# Changing a minibinder's side chains against pyroglutamyl-peptidase I

The target was pyroglutamyl-peptidase I from Jonquetella.

Target sequence: MRVLLTGFEPFDGGTVNPSWEVASALARSRGGEVSALRLPVSFARSLGVLYAELERLRPQAVISFGLASSRSVLTPERVALNLDEARIPDNDGSQPSDIPVVPGAPAAYFGTLSALLWARALEKEGVPAQVSYSAGTYVCNHVFFGLLHWQASRGGVGGFCHLPPFETVSFERQTAALDAFLGDVLAQKFKI

Starting minibinder sequence: GIFDFDGEGIDDEFLDEILQLIVNDPDIDREIIREILEFLENQDDDEYAEDIKAIIKILKRMLR

Predicted structure:
Amino acid sequence: MRVLLTGFEPFDGGTVNPSWEVASALARSRGGEVSALRLPVSFARSLGVLYAELERLRPQAVISFGLASSRSVLTPERVALNLDEARIPDNDGSQPSDIPVVPGAPAAYFGTLSALLWARALEKEGVPAQVSYSAGTYVCNHVFFGLLHWQASRGGVGGFCHLPPFETVSFERQTAALDAFLGDVLAQKFKI
Amino acid sequence: GIFDFDGEGIDDEFLDEILQLIVNDPDIDREIIREILEFLENQDDDEYAEDIKAIIKILKRMLR
């Protein structure tokens, strides 16, 4: 099974993005058909980068990560909304307000990797986790919506998990728990 | 109303129900959408404020 992991470049004055550190570490550890893609924090460029890799690789599963600096738990996301509404500029200086991610597309998509089963799997590995019903309306949601929209006509499964800072849940603990979930995806043990 | 609101405030279960309507029923009765909008626009909720704003915007687009 080909699995694509995604994480983001640093943003908002940061020098490290936990999402990229986790994604790249998991792909390096697993090897084989697991690869990682680093996405720009850019409303204008992120989906172009993602779609190029989706067309090239045609993965059966995509697992995306993003930093939620204000959260204290890992949060598998239930839904992506067709809305860009940014409280801060992205890394290119863009700050959309009340703009659809994809004009003419549906209002929302549910993730197709079960957020509930994901949160349960993470808790079993001893990390704090809960389902989130809002991925926000920044670049993370933009990517999550665009992914699910692409998959709606081209197949595959996709999910998004927001990650707390490493000072809250260490890199080692987050990576170990997410590796267990990745193992379940590779074994096709997940239901939607 | 057509859609019953039987609790005070907003919680995860209420948000999930609204999101299921948005995702699963693109032809939802416009009167149900208006009833939900009226309820949400009268909420003073700090915890879910950004979620409520986003959902209001999506529901208004569905009415266009």
């Amino acid at each position: 099974m080909r699995v694509l992991l995604t994480g983001f470049e640093p943003f908002d004055g940061g020098t490290v993005n936990p999402s990229w550190e986790v994604a790249s570490a998991l792909a390096r550890s697993r090897g084989g058909e697991v690869s990682a893609l680093r996405l720009p924090v850019s409303f204008a460029r992120s989906l172009g980068v993602l779609y190029a890799e989706l067309e090239r690789l045609r993965p059966q599963a995509v697992i995306s990560f993003g930093l939620a600096s204000s959260r204290s738990v890992l949060t598998p996301e239930r839904v992506a909304l067709n809305l860009d509404e940014a409280r801060i500029p992205d890394n290119d200086g863009s700050q959309p307000s009340d703009i659809p991610v994809v004009p003419g597309a549906p209002a929302a998509y549910f993730g197709t990797l079960s957020a509930l089963l994901w949160a349960r799997a993470l808790e079993k590995e001893g990390v704090p986790a809960q389902v989130s019903y809002s991925a926000g309306t920044y670049v993370c949601n933009h990517v999550f919506f665009g992914l699910l929209h692409w998959q709606a006509s081209r197949g595959g499964v996709g999910g998004f998990c927001h990650l707390p800072p490493f000072e809250t849940v260490s890199f080692e603990r987050q990576t170990a728990a997410l590796d267990a979930f990745l193992g379940d995806v590779l074994a096709q043990k997940f239901k939607i | 109303g057509i859609f019953d609101f039987d609790g005070e405030g907003i919680d995860d279960e209420f948000l999930d129900e609204i999101l299921q309507l948005i995702v699963n029923d693109p032809d939802i009765d416009r009167e149900i959408i208006r009833e939900i909008l009226e309820f949400l626009e009268n909420q003073d909720d700090d915890e879910y404020a950004e979620d409520i704003k986003a959902i209001i915007k999506i529901l208004k687009r569905m009415l266009r």

All structures and outcomes here were predicted by computer, and none was tested experimentally.

## Design 1: L19I and R61E

The starting minibinder was the first parent, the design to beat. Its L19, in helix 1, lay against target V79, F110 and Y133, while R61, in helix 3, formed a salt bridge with target D98 and touched P100. Predicted affinity fell sharply with L19I and R61E, and no reliable binding mode emerged. Isoleucine may have fitted poorly, or glutamate may have repelled D98.

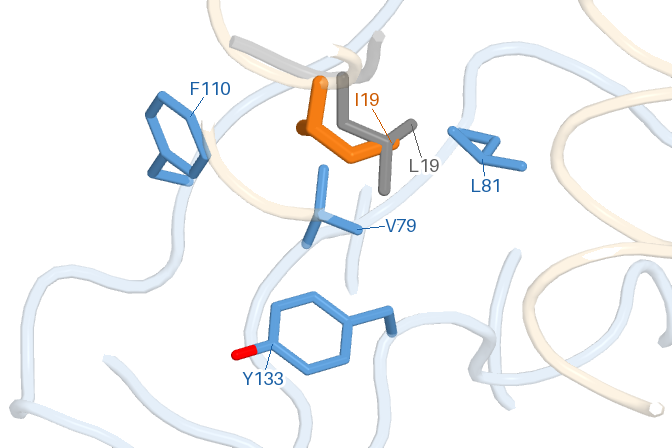
L19I is shown with target V79, L81, F110 and Y133, with the old side chain gray, the new one orange and target residues blue. Only one of the repeated predictions is pictured each time, with dashes for its possible hydrogen bonds; the description keeps to bonds found in a majority of the models.

## Design 2: V23L and D51R

Binder V23 rested on target A108 and F110, and binder D51 hydrogen-bonded to target S134. V23L with D51R left predicted affinity about level, and the parent stayed. L23 additionally reached target P106 and A107, while R51 bonded to the backbone of target Y133. Losses elsewhere, including binder L19's contact with F110, may have offset these gains.

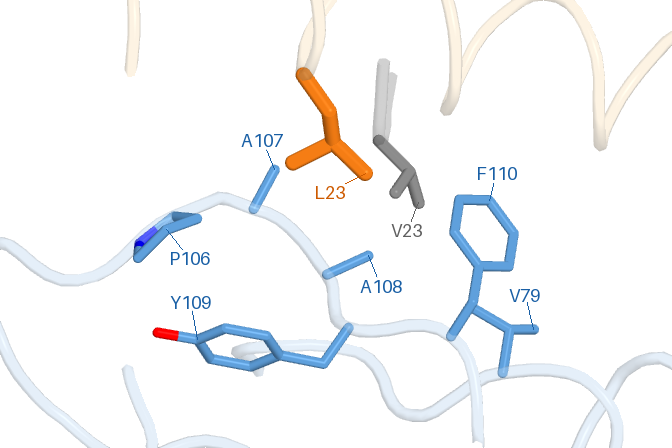
V23L is shown with target P106, A107, A108 and F110.

## Design 3: A54K and R61Q

A54K replaced an alanine that grazed target L81, L83 and T137, and R61Q replaced the arginine paired with target D98. The pair was predicted to diminish binding. K54 leaned on T137, and Q61 hydrogen-bonded to D98 but lacked the salt bridge and the contact with target P100. Those losses, or a charge near the target's leucines, could have been responsible.

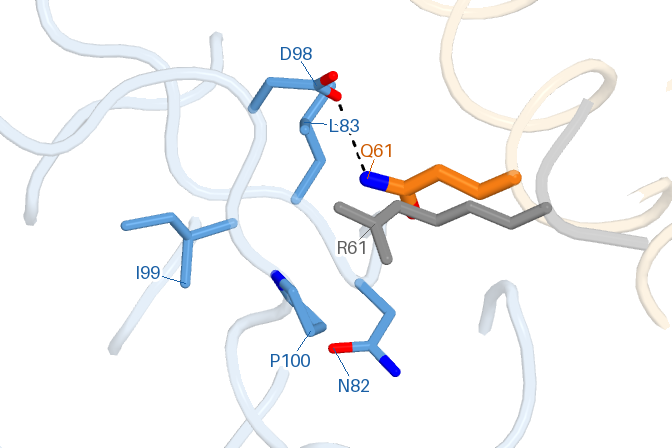
R61Q is shown with target N82, L83, D98 and P100.

## Design 4: L19A and R61E

L19A shortened the leucine that met target V79, F110 and Y133, while R61E reversed the charge facing target D98. Predicted affinity fell steeply, and the binder could not be placed reliably. Alanine probably left hydrophobic surface uncovered, but because design 1 also carried R61E, neither design isolated the role of position 19.

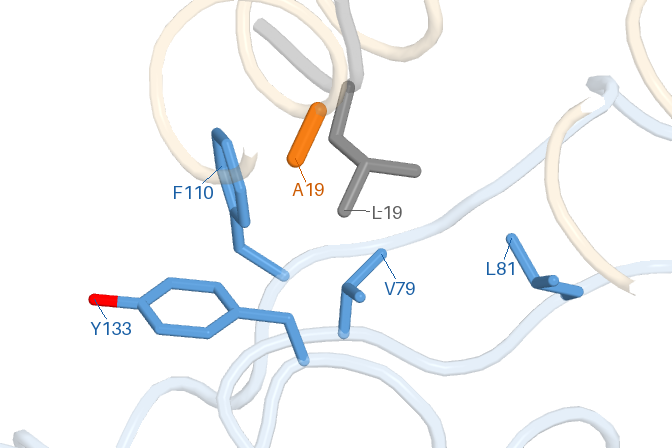
L19A is shown with target V79, L81, F110 and Y133.

## Design 5: V23S, K57H and I58H

In the parent, V23 touched target A108 and F110, K57 formed a salt bridge with target E85, and I58 met target N82 and A107. V23S, K57H and I58H were predicted to diminish binding greatly. No dependable complex was obtained, perhaps because both helices gave up an aliphatic contact while a charge pair was also removed.

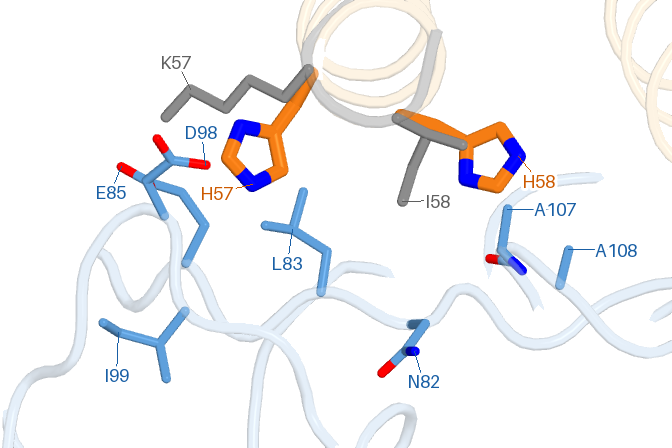
I58H and K57H are overlaid on the parent's pose, near target N82, L83, E85 and A107.

## Design 6: Q20Y, V23Y and I58L

Q20Y and V23Y put tyrosines at two positions touching target F110, and I58L reshaped the side chain against target N82 and A107. A large fall in predicted affinity followed, with the binder's placement left uncertain. Two bulky rings about a helical turn apart may have crowded F110, although I58L could also have contributed.

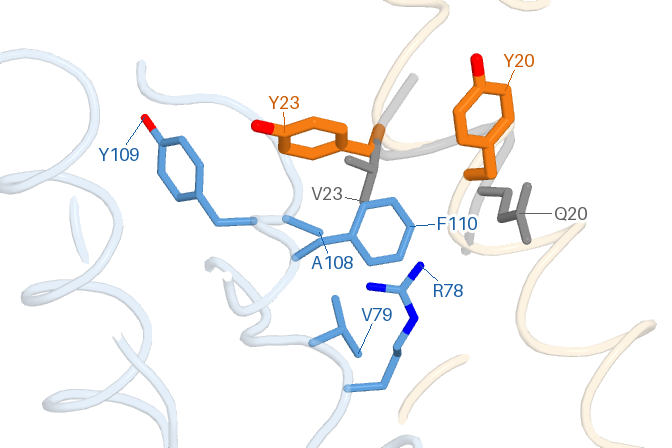
V23Y and Q20Y are shown with target R78, V79, A108 and F110.

## Design 7: D16E and A54S

Binder D16 formed a salt bridge with target R78 and touched Y133, whereas binder A54 scarcely reached the target. D16E and A54S were predicted to boost binding, and this design became the parent. E16 kept the salt bridge without the Y133 contact, and S54 added a hydrogen bond to target S134. Either that bond or glutamate's longer reach could explain the gain.

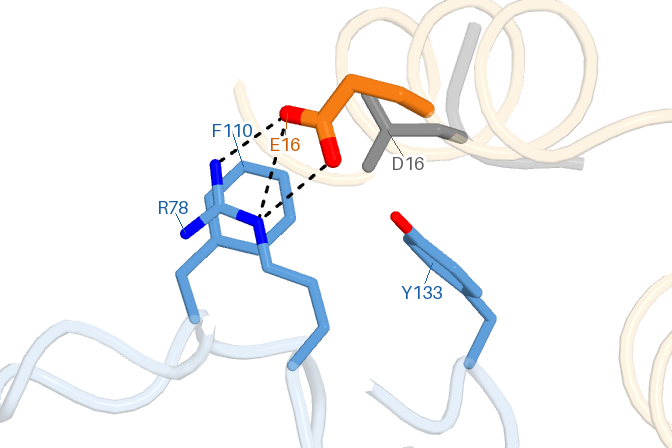
D16E is shown with target R78, F110 and Y133.

## Design 8: L15D, E50Y and I58L

In the new parent, L15 lay on target Y133, E50 brushed target S134, and I58 sat against target L81 and A107. With L15D, E50Y and I58L, predicted affinity fell far, and no clear binding mode remained. Exchanging leucine for a carboxylate beside an aromatic ring was plausibly costly. I58L, shared with design 6, was another suspect.

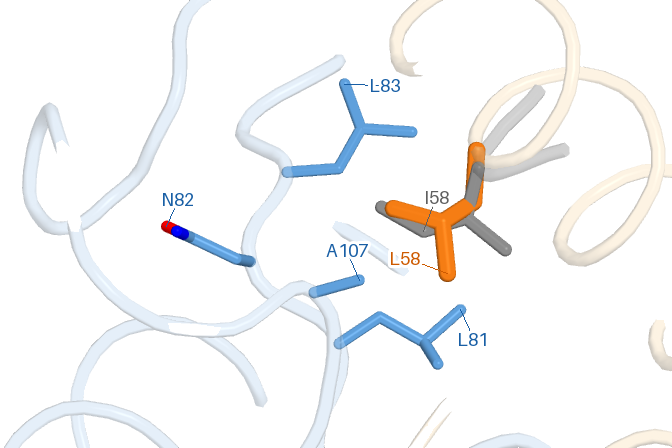
I58L is shown with target L81, N82, L83 and A107.

## Design 9: N24F, S54L and R64T

Binder N24 skimmed target F110, S54 hydrogen-bonded to target S134, and R64 paired with target D98. Predicted binding hardly moved after N24F, S54L and R64T, so they were not kept. F24 settled on F110, L54 met target L81, S134, G136 and T137, and T64 made no lasting contact. New packing may have balanced the lost polar interactions.

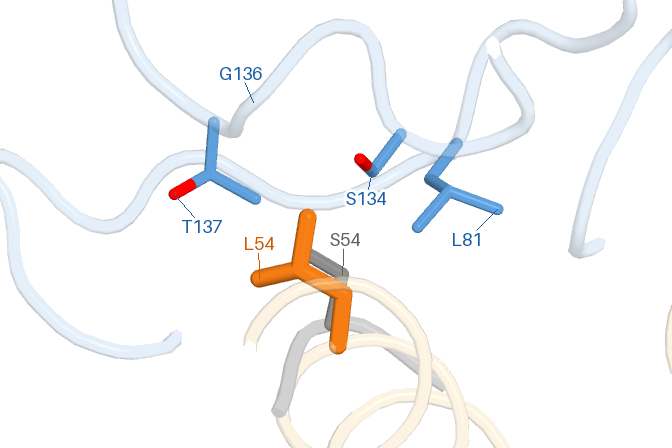
S54L is shown with target L81, S134, G136 and T137.

## Design 10: E50K and R61V

E50K reversed a charge at the fringe of target S134, and R61V removed the arginine contacting target D98 and P100. Predicted affinity held roughly steady, and the parent remained. K50 only grazed the target, while V61 rested on target A107. The salt bridge from position 61 thus seemed dispensable here, possibly because binder R64 could also engage D98.

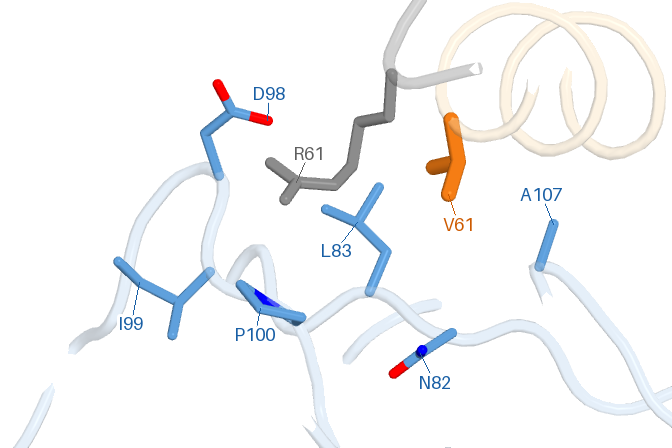
R61V is shown with target D98, P100 and A107.

## Design 11: I22L and E50S

Both original binder residues made only glancing contact, I22 with target A107 and A108, and E50 with target S134. I22L and E50S were predicted to diminish binding. L22 pressed on A107 and S50 held no stable contact. Binder L15 and D51 also lost their packing on target Y133, suggesting that the cost arose away from the changed positions.

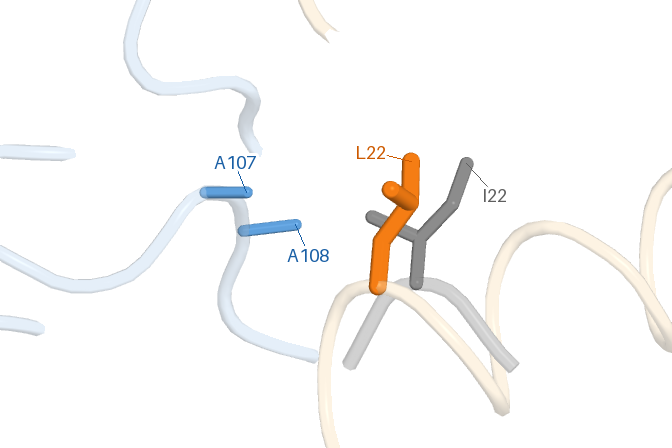
I22L is shown with target A107 and A108.

## Design 12: D51N and I58E

D51N neutralized a residue that touched target Y133 and bonded to the S134 backbone, while I58E placed a charge where isoleucine met target L81 and A107. Predicted affinity fell heavily, leaving no trustworthy pose. Burying a carboxylate against nonpolar groups strips away its water with little compensation, which made I58E the likelier cause.

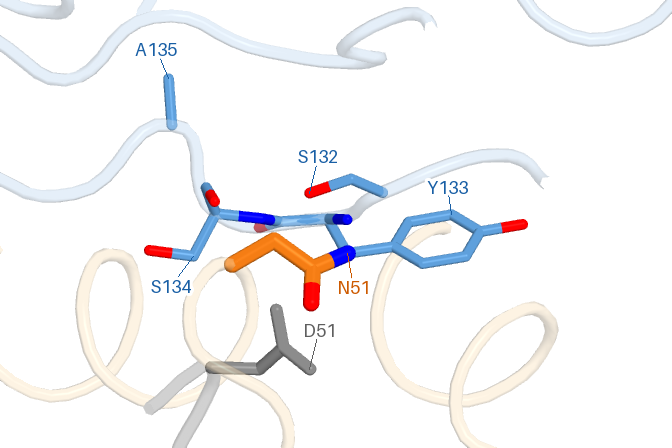
D51N is overlaid on the parent's pose, near target S132, Y133, S134 and A135.

## Design 13: I22V, D51N and M62L

Binder I22 brushed target A107, M62 rested on it, and D51 contacted target Y133 and S134. I22V, D51N and M62L made little difference to predicted binding and were not carried forward. V22 and L62 only skimmed A107, and N51 bonded to the Y133 backbone. Tolerance of D51N here pointed further toward I58E as the problem in design 12.

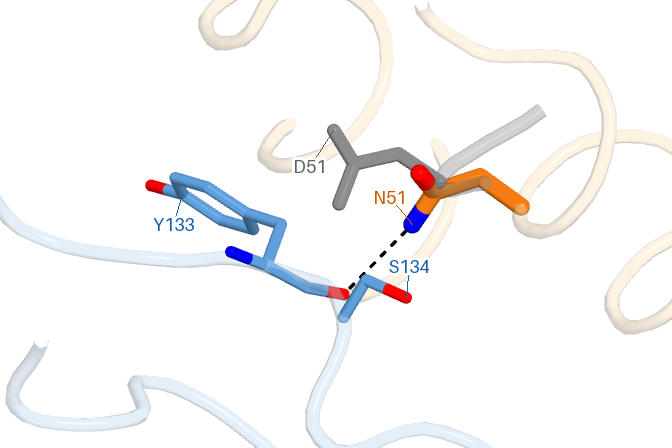
D51N is shown with target Y133 and S134.

## Design 14: E16L and D51N

E16L replaced the glutamate paired with target R78, and D51N again altered the residue beside target Y133 and S134. Predicted affinity fell. L16 lay on target F110 and Y133, and N51 bonded to S134, but binder L15 and L19 came off Y133 and binder S54 lost its hydrogen bond. The new packing apparently could not make up for these losses and the missing salt bridge.

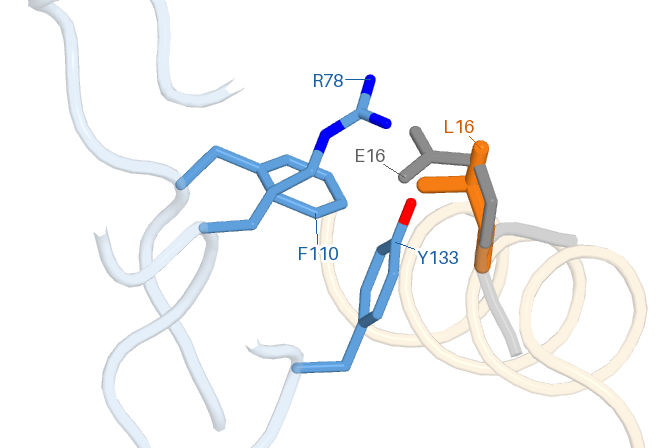
E16L is shown with target R78, F110 and Y133.

## Design 15: E16W, Q20E and R64Q

The parent's E16 and R64 formed salt bridges with target R78 and D98, respectively, and its Q20 touched target F110. E16W, Q20E and R64Q were predicted to diminish binding severely. W16 spread over target R78, F110 and Y133, E20 stayed on F110, and Q64 disengaged. Both salt bridges were gone, and tryptophan may have displaced binder L15 and L19, which lost their aromatic contacts.

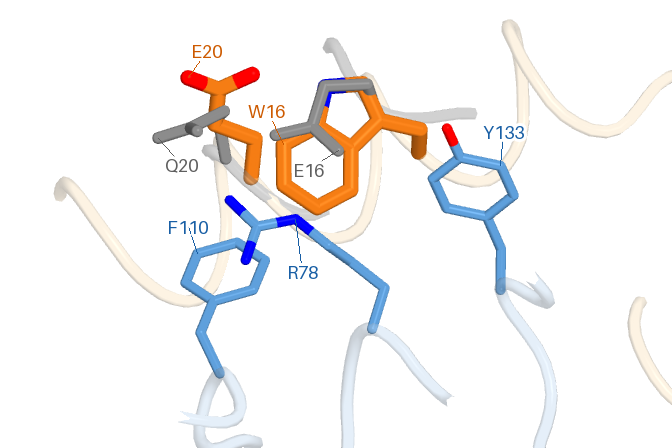
E16W and Q20E are shown with target R78, F110 and Y133.

## Design 16: D12P and R61H

Binder D12 touched target Y133, and R61 engaged target D98 and P100. Predicted affinity rose with D12P and R61H, making this the new parent. P12 stayed against Y133, and H61 hydrogen-bonded to D98. Proline may have offered the ring a less polar neighbor or steadied the beginning of helix 1, but its effect was not separated from histidine's.

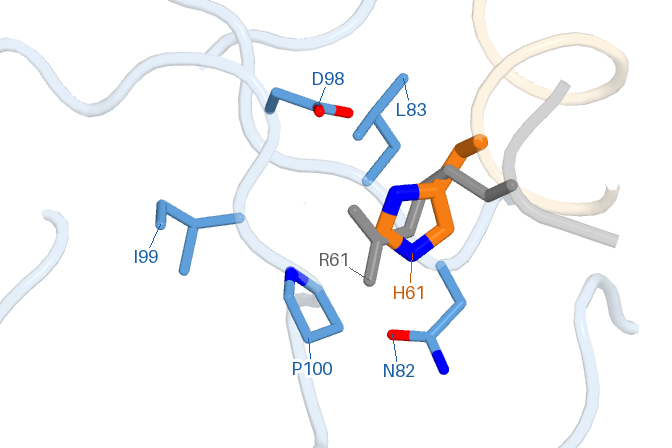
R61H is shown with target N82, L83, D98 and P100.

## Design 17: E16P and V23D

E16P replaced the partner of target R78, and V23D replaced the valine on target A108 and F110. The result was a steep fall in predicted affinity, with no credible bound arrangement. Proline lacks the backbone amide hydrogen needed within a helix and may have distorted helix 1, while aspartate probably suited the nonpolar patch poorly.

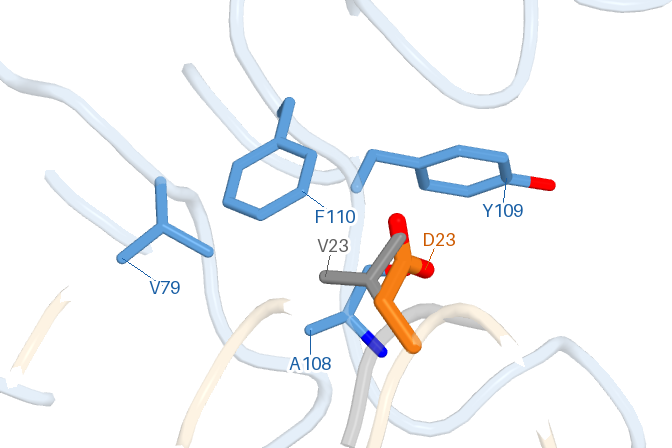
V23D is overlaid on the parent's pose, near target V79, A108, Y109 and F110.

## Design 18: D51E, I56T and K57L

Binder D51 bonded to the backbone of target Y133 and S134, I56 had no lasting target contact, and K57 touched target E85 without a salt bridge in this parent. D51E, I56T and K57L were predicted to boost binding and were kept. E51 lay against Y133 and S134 without those bonds, T56 stayed clear, and L57 rested on E85. Binder R64 gained packing and a backbone hydrogen bond with target D98, which may have helped. The changed residues' own contacts did not explain the gain.

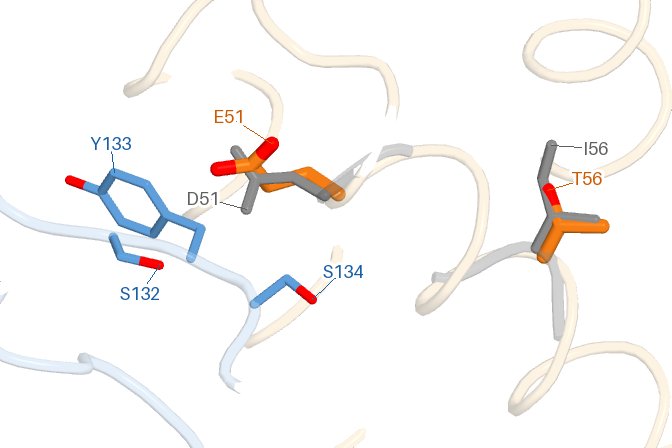
D51E and I56T are shown with target S132, Y133 and S134.

## The resulting binder

Design 18 was the best overall, with predicted affinity far above that of the start. It carried D12P, D16E, D51E, A54S, I56T, K57L and R61H, and its interface was modelled with confidence.

Final sequence: GIFDFDGEGIDPEFLEEILQLIVNDPDIDREIIREILEFLENQDDDEYAEEIKSITLILKHMLR

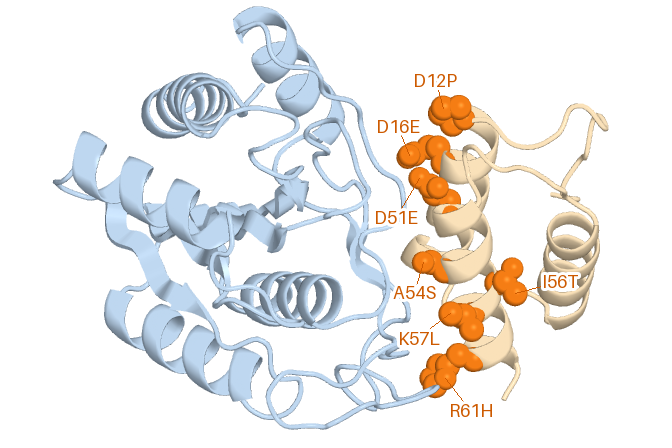
The final complex is shown with the target pale blue, the binder pale orange and side chains that differ from the start as orange spheres.

## What this target wants from a binder

Because changes always came in groups, preferences at single positions remained inferences. On helix 1, the predictions favored nonpolar side chains of moderate size: P12 and L15 on target Y133, L19 across target V79, F110 and Y133, and V23 on target A108 and F110. Leucine was tolerated at 23. Alongside these, they favored an acid at binder position 16 to pair with target R78.

On helix 3, the predictions favored keeping I58 against target L81 and A107, with E51 beside target Y133 and S54 bonding to target S134. Binder H61 and the terminal R64 engaged target D98, and binder E50 paired with target R71 in the final model. Binder positions 51, 54 and 61 accepted several kinds of side chain.

The predictions argued against acids at binder positions 15, 23, 58 and 61, serine or tyrosine at 23, and leucine, tryptophan or proline at 16. Every design that replaced binder L19 or I58, even with an isomer, had far lower predicted affinity.